Target, the HTH OST-type domain-containing protein from *Panagrolaimus* sp. JU765: MPPDDFEKIRRQVHTIVSTDANGMSLEDLLEDIKAMFGYDLPELAKDHGYTAVQLLEMMVDDVIVETNGDEYWIQAMVKQDTKHV
Starting minibinder, 93 residues: NNYENKDFSGMSREEIIALVREELAEQREEIREMVKTGYIPEEAAEALEDMLDAVEEALENPEFTERTADVLRRLVGAIERELEEAREIIRRN

In silico complex, binder last:
């Protein structure tokens, strides 16, 4: 079950990741979330029985989670309804 | 302008918040105008307004660090770039 404010969280995540066309490391994303919105995403996810990565993977329309072993890179999903004409 | 490089030197937290809020108001007005004239679809406007809403939420964060200011510059700069790209397409068509 996603967290109760999942839609707010996924919007916040997508917004931050969108600032970099090439994406960002998981570490940088988590630090930016804390700096901007005041919460620790891993701790919030853990309270609902998830890891931070699991929660990000649930955001299928907002982010792409890439993995290379133990490292994660997060990219913003390109939404069709924001595509330029 | 490249808001990503905005100089906040010598500004208090409250001054930075006020400056960012002025920019957000200008960006919202531009988005509304683009929707009214039909230059962007309402769905694209909603996505941009979601980004603006996220910035507004961050301004209410009681913890305000140098990293907070850095991310604010990047977010506002990203919105500005999206708006400039839309303006360029309009000019060329």

The numbers below count along each chain as shown. No binding was measured for this page; the structures and every effect described are computed predictions.

The site on the target was mostly helical and had three characters. K8 and R11 gave it a basic edge, D28, E31 and D32 an acidic one, and between them lay T15, S18 and T19 with the greasier A35, M36 and F37. The starting binder covered it with helices 2 and 3 and the loop joining them. From helix 2, D50 and E57 faced target R11, while A54 and A58 sat against F37. In the loop, N61 hydrogen-bonded to the target backbone at A35 and M36. From helix 3, R67 paired with E31 and D32, T68 hydrogen-bonded to the backbone of A35, V71 and L72 lay on M36, and R74 reached T19 and D32. Near the target's C-terminal end, binder E43 and A47 touched D81 and T82.

The first design carried one substitution, A58L in helix 2, and it was predicted to make binding much weaker. The template stayed as it was. A58 had been a small contact against target M36 and F37, whereas the leucine variant could not be placed with confidence, so its contacts are unknown. The extra bulk may have been hard to fit in this template.

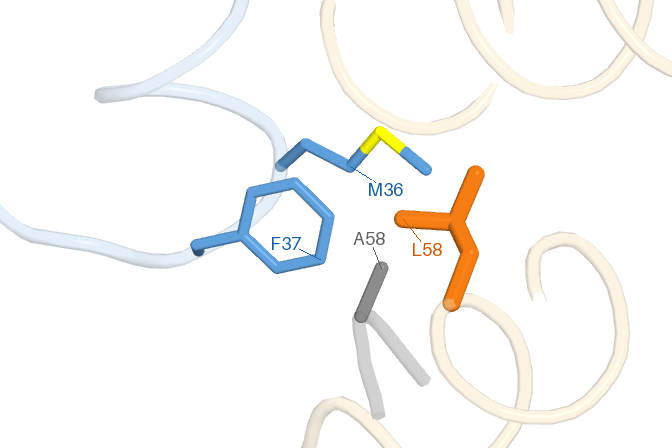
Close-up of A58L, with the old side chain in gray, the new one in orange and target residues M36 and F37 in blue. Throughout, dashed lines are the polar contacts of just the one model drawn; the text follows the consensus of the predictions, so the two can differ.

The E43K, A47F, A58L variant was predicted to show weaker binding than the running best, and it was set aside. All three positions are in helix 2. K43 lost the contact E43 had made with target D81, F47 exchanged T82 for H14, and L58 kept M36 but not F37. Helix 3 also lost ground: T68 no longer bonded to the A35 backbone, and L72 came off M36. Those losses may explain the result, though not which substitution caused them.

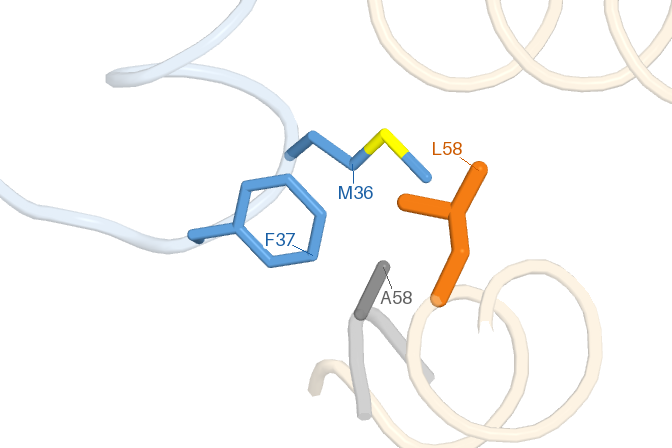
Close-up of A58L in the E43K, A47F, A58L design, with target residues M36 and F37.

For the binder in complex with the target, the P41S, A47F, E60K variant was predicted to be an affinity-enhancing change, and it became the template. In helix 2, F47 lay against target H14 as well as T82, where alanine had reached only T82. S41, in the loop before that helix, grazed D81, H84 and V85, and K60 touched nothing steadily, as E60 had. The larger aromatic side chain probably helped by covering more of the target, but the three changes were not separated.

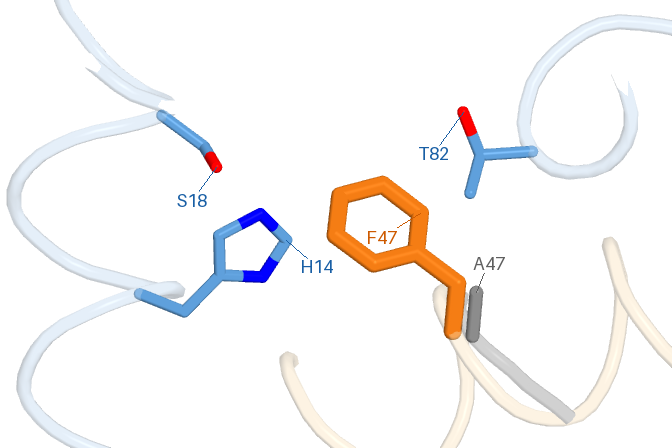
Close-up of A47F, with target residues H14, S18 and T82.

For binding to the target, T68D was predicted to be severely harmful, and the template was kept. T68, in helix 3, had hydrogen-bonded to the backbone of target A35 and rested on that residue. With aspartate there, no reliable placement was found. A likely reason is charge: the substitution put a negative side chain close to the target's acidic E31 and D32.

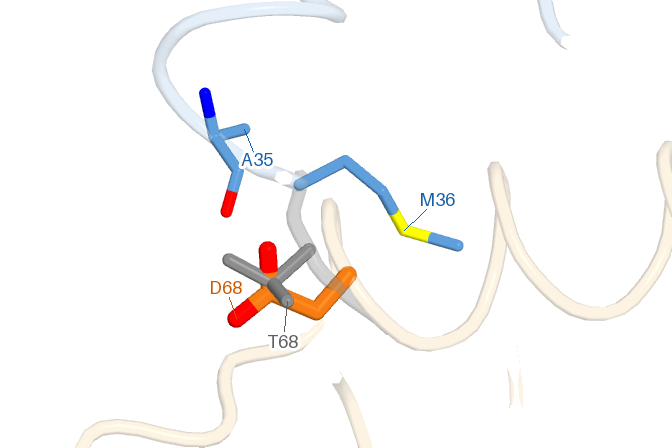
Close-up of T68D, with target residues A35 and M36.

Introducing S41E, N61S and T65N into the binder was predicted to decrease its affinity for the target, so none was carried forward. N61, in the loop between helices 2 and 3, had bonded to the backbone of target A35 and M36; the shorter S61 only brushed M36. E41 lost the light touches S41 had made on D81, H84 and V85, while N65 grazed A35 just as T65 had. The missing hydrogen bonds at 61 are a plausible cause, but the changes came together.

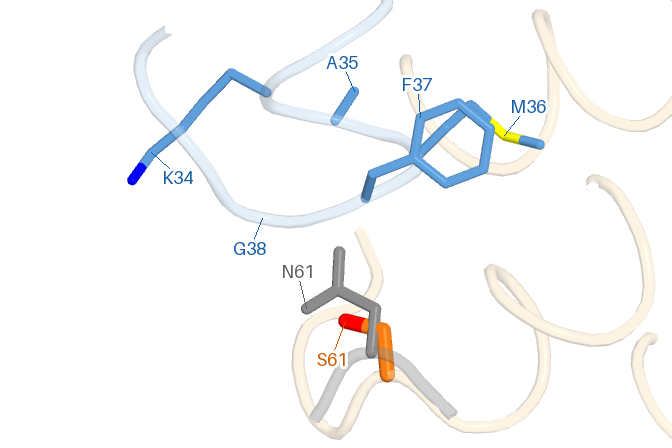
Close-up of N61S, with target residues K34, A35, M36, F37 and G38.

Against the target, the E57K, N61G, R67H variant was predicted to perform far worse than the running best, which stayed in place. In the template, E57 of helix 2 paired with target K8, loop residue N61 held the backbone of A35 and M36, and R67 of helix 3 paired with D28, E31 and D32. The variant had no trustworthy pose. Each change removed a polar or charged partner, and K57 also set a positive charge beside a basic part of the target, which together could account for the loss.

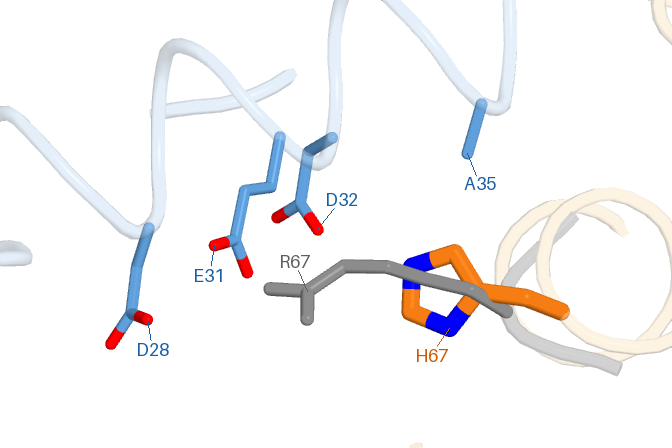
Close-up of R67H, with the variant laid onto the earlier design's pose and target residues D28, E31, D32 and A35 drawn.

The next design changed a single residue of helix 1, R28M, and was predicted to make binding stronger; it became the template. Neither side chain touched the target. Elsewhere, F47 gained S18, T68 gained M36, and N61 swapped the M36 backbone for that of K34, while A54 and L75 came away from T15. These mixed shifts do not explain the gain.

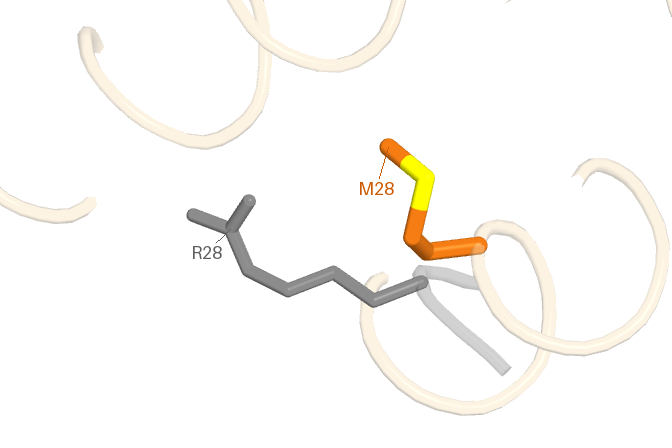
Close-up of R28M, with no target residue close enough to be drawn.

The A58L variant, now tried in the new template, would presumably show binding about on par with the running best, and it was not adopted. Both alanine and leucine rested on target M36. E57 gained a contact with K8, but N61 lost its bond to the K34 backbone and T68 lost M36. Leucine was evidently tolerated in this context, with no predicted return for its extra size.

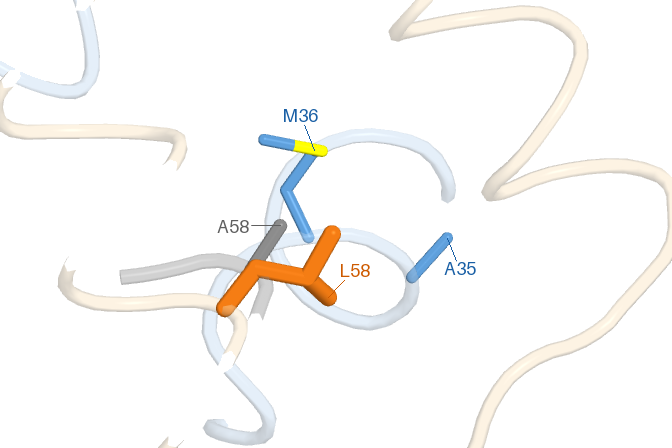
Close-up of A58L in the R28M template, with target residues A35 and M36.

For the binder in complex with the target, the T68S variant was predicted to be an affinity-reducing change, and T68 was retained. S68 kept the hydrogen bond to the backbone of target A35 but no longer rested on A35 or M36. Serine lacks threonine's methyl group, and that small nonpolar loss is the likeliest reason. New contacts from A54 to T15, E57 to K8 and A58 to F37 did not make up for it in the prediction.

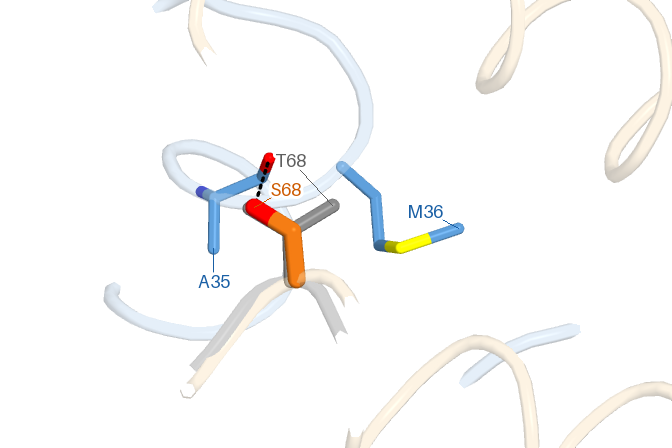
Close-up of T68S, with target residues A35 and M36.

For binding to the target, the combination V35I, T37S, A58L was predicted to be strongly harmful, and the template did not change. Positions 35 and 37, in helix 1, had no steady contact before or after, and L58 stayed on target M36. E46 gained a salt bridge with R11, while D50 lost its contact there and T68 its packing on A35. Since A58L alone had been predicted about neutral in this template, the helix 1 changes or the combination are suspect, but the contacts do not say why.

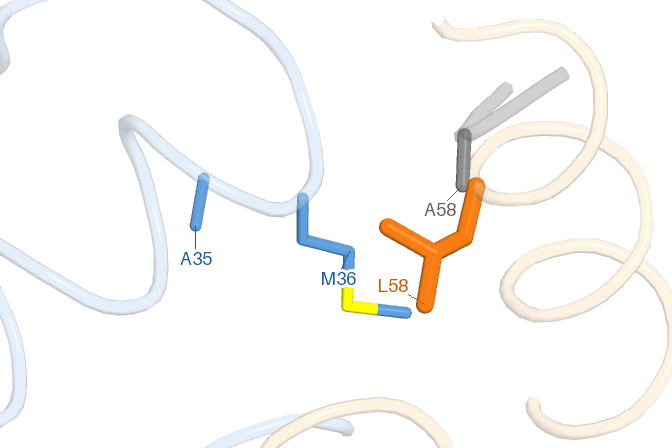
Close-up of A58L in the V35I, T37S, A58L design, with target residues A35 and M36.

Introducing E43L, M51P and A58I into the binder, all in helix 2, was predicted to leave its affinity for the target about unchanged, and the template stayed. L43 only grazed target Q80. P51 barely met T15, where M51 had rested firmly, and I58 held M36 as alanine had. A78 gained T19, while F47 lost S18 and T68 lost M36. Gains and losses may have offset one another, so no single substitution is shown to be harmless.

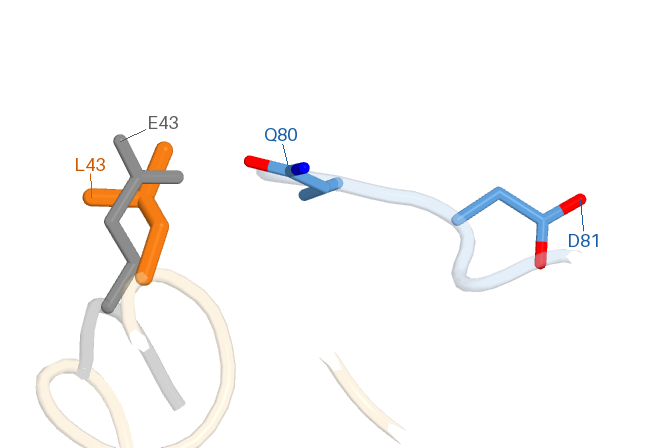
Close-up of E43L, with target residues Q80 and D81.

Against the target, the I40Y, R67E, E82Y variant was predicted to perform far worse than the running best, and it was dropped. R67 had formed salt bridges with D28, E31 and D32; E67 brought a negative charge up to E31 and D32 instead. Y40 made no steady contact, Y82 only brushed H14 and S18, and the whole binder settled in a different pose. Repulsion at 67 is the most likely cause, though the other two changes cannot be excluded.

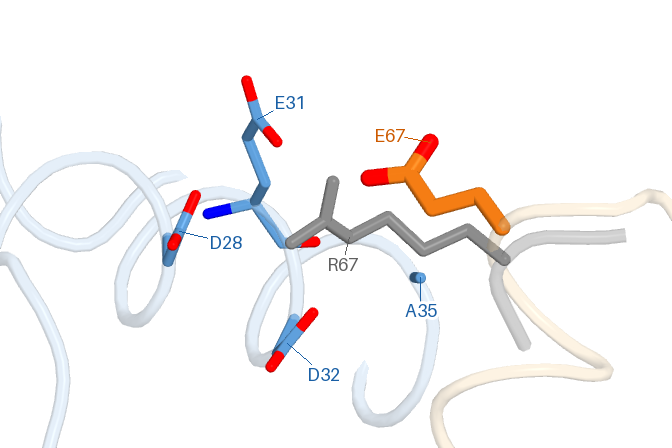
Close-up of R67E, with target residues D28, E31, D32 and A35.

The next design combined R74K, A86H and I89R, all in helix 3, and was predicted to make binding no different, or nearly so; the template was kept. R74 had hydrogen-bonded to target T19 and paired with D32, while K74 only skimmed both. H86 and R89 had no steady contact, like the residues they replaced. D50 lost its salt bridge with R11, but A54 and L75 regained T15, which may have made up for the lighter contact at 74.

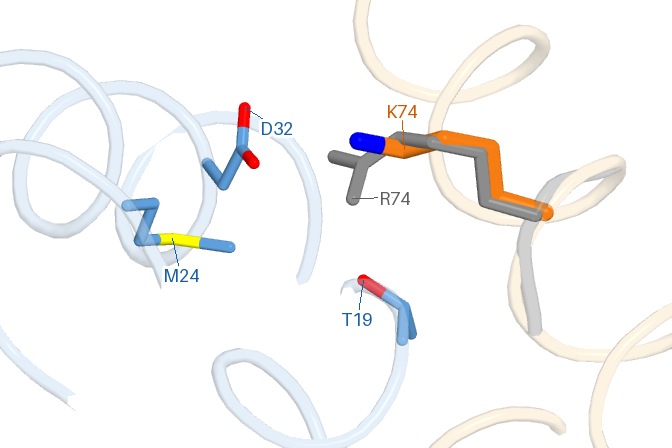
Close-up of R74K, with target residues T19, M24 and D32.

The E43R, E63D, R67K variant was predicted to show weaker binding than the running best, and it was not carried forward. K67 kept its positive charge, its packing on target E31 and A35 and its salt bridge with D32, but lost the salt bridges with D28 and E31. D63, in the loop, gave up a light touch on K34, and R43 touched nothing steadily. The lost charge pairs at 67 probably mattered, even with a new bond from S41 to the D81 backbone.

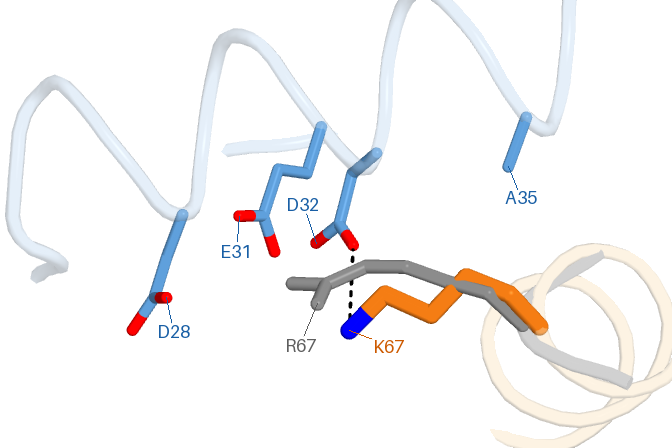
Close-up of R67K, with target residues D28, E31, D32 and A35.

For the binder in complex with the target, the A54L, T68D, V71I variant was predicted to be a strongly affinity-reducing change, and the template stood. A54 had rested on target F37, T68 on A35 and M36, and V71 on D32 and M36. No dependable pose came out for the variant. T68D had been predicted severely harmful by itself in an earlier template, so it probably contributed here; A54L and V71I remain unjudged.

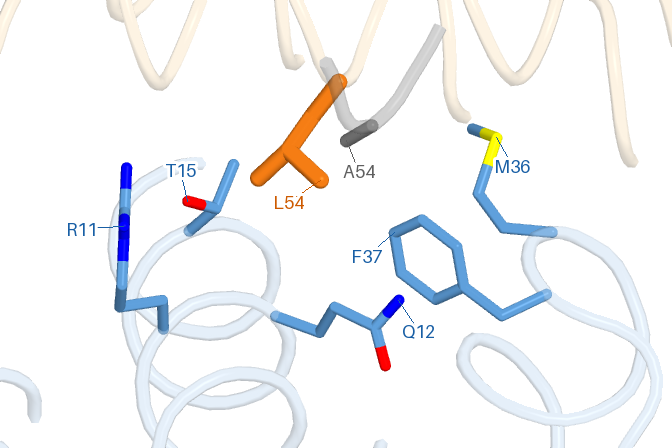
Close-up of A54L, with target residues R11, Q12, T15, M36 and F37.

For binding to the target, the trio F47L, L72I, A78F was predicted to be beneficial, and it became the template. L47 kept the contacts of F47 with target H14 and S18, and I72 stayed on M36 as leucine had. F78, in helix 3, rested firmly on T19, which alanine had only grazed. M51 also gained S18 and L75 gained T15, against the loss of D50's salt bridge with R11. The added nonpolar surface at 78 is a reasonable explanation, but the three were not tested apart.

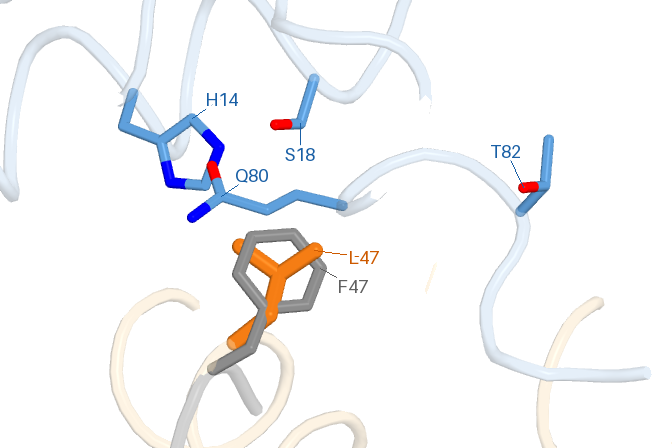
Close-up of F47L, with target residues H14, S18, Q80 and T82.

Introducing E82T into the binder was predicted to decrease its affinity for the target, and E82 was kept. This helix 3 position had no steady contact with either side chain. The one listed shift was a gain, L47 reaching T15, so the contacts leave the drop unexplained.

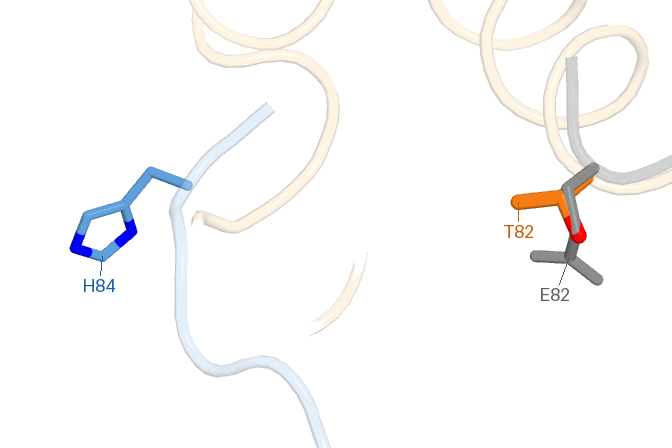
Close-up of E82T, with target residue H84.

Against the target, the A54R, T68S, I72V variant was predicted to perform far worse than the running best, and the template was left alone. R54 spread over target R11, Q12, T15 and F37, but brought its positive charge close to that of R11. S68 kept its bond to the A35 backbone and lost M36, and the smaller V72 no longer reached M36. Like charges at 54 and lost nonpolar contact with M36 probably both counted; T68S had already been predicted unfavorable alone.

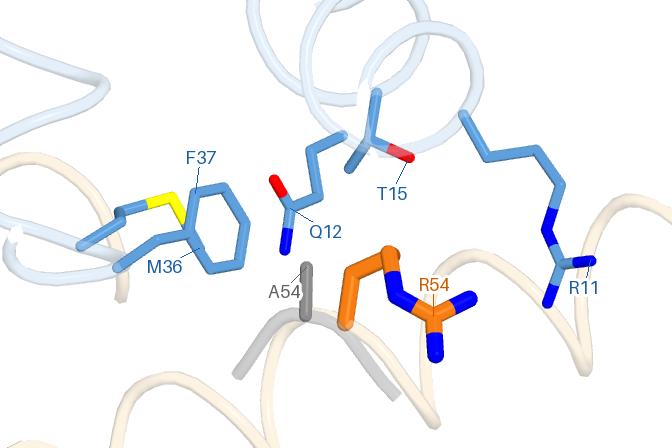
Close-up of A54R, with target residues R11, Q12, T15, M36 and F37.

The best design overall was therefore the one that introduced F47L, L72I and A78F. Relative to the start it carried R28M, P41S, A47L, E60K, L72I and A78F, and it was predicted to bind far better.

Final design: NNYENKDFSGMSREEIIALVREELAEQMEEIREMVKTGYISEEAAELLEDMLDAVEEALKNPEFTERTADVIRRLVGFIERELEEAREIIRRN

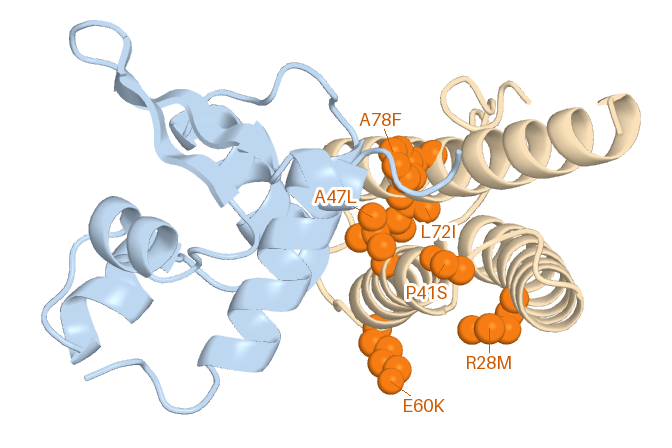
The whole final complex, with the target in pale blue, the binder in pale orange and the side chains that differ from the start as orange spheres.

The predictions favored a binder that met each part of this target with a matching side chain. Against the acidic D28, E31 and D32, position 67 wanted arginine: lysine, histidine and glutamate all appeared in designs predicted to be worse than their templates, although always with other changes. R74 also served this edge, but lysine there was tolerated in one combination.

Beside A35 and M36, position 68 wanted threonine, which offers both a hydrogen bond and a methyl group. This is the best-supported lesson, since aspartate and serine were each predicted to be harmful alone. N61 supplied further bonds to the target backbone, and designs with serine or glycine there were predicted to do worse, again in combinations. V71 and I72 covered M36 with nonpolar side chains; shrinking 72 to valine lost that contact.

Along H14, T15, S18 and T19, nonpolar side chains were favored: leucine at 47, methionine at 51, leucine at 75 and phenylalanine at 78. The evidence for 47 and 78 comes from combined changes. Near R11 and F37, a small residue at 54 looked safest, and added positive charge at 54 or 57 is best avoided. Alanine at 58 was sufficient, since larger residues were predicted to range from neutral to severely harmful depending on the template and the accompanying changes.

Residues away from the interface still deserve care. R28M helped and E82T hurt in the predictions, each alone and neither through a contact that explains it.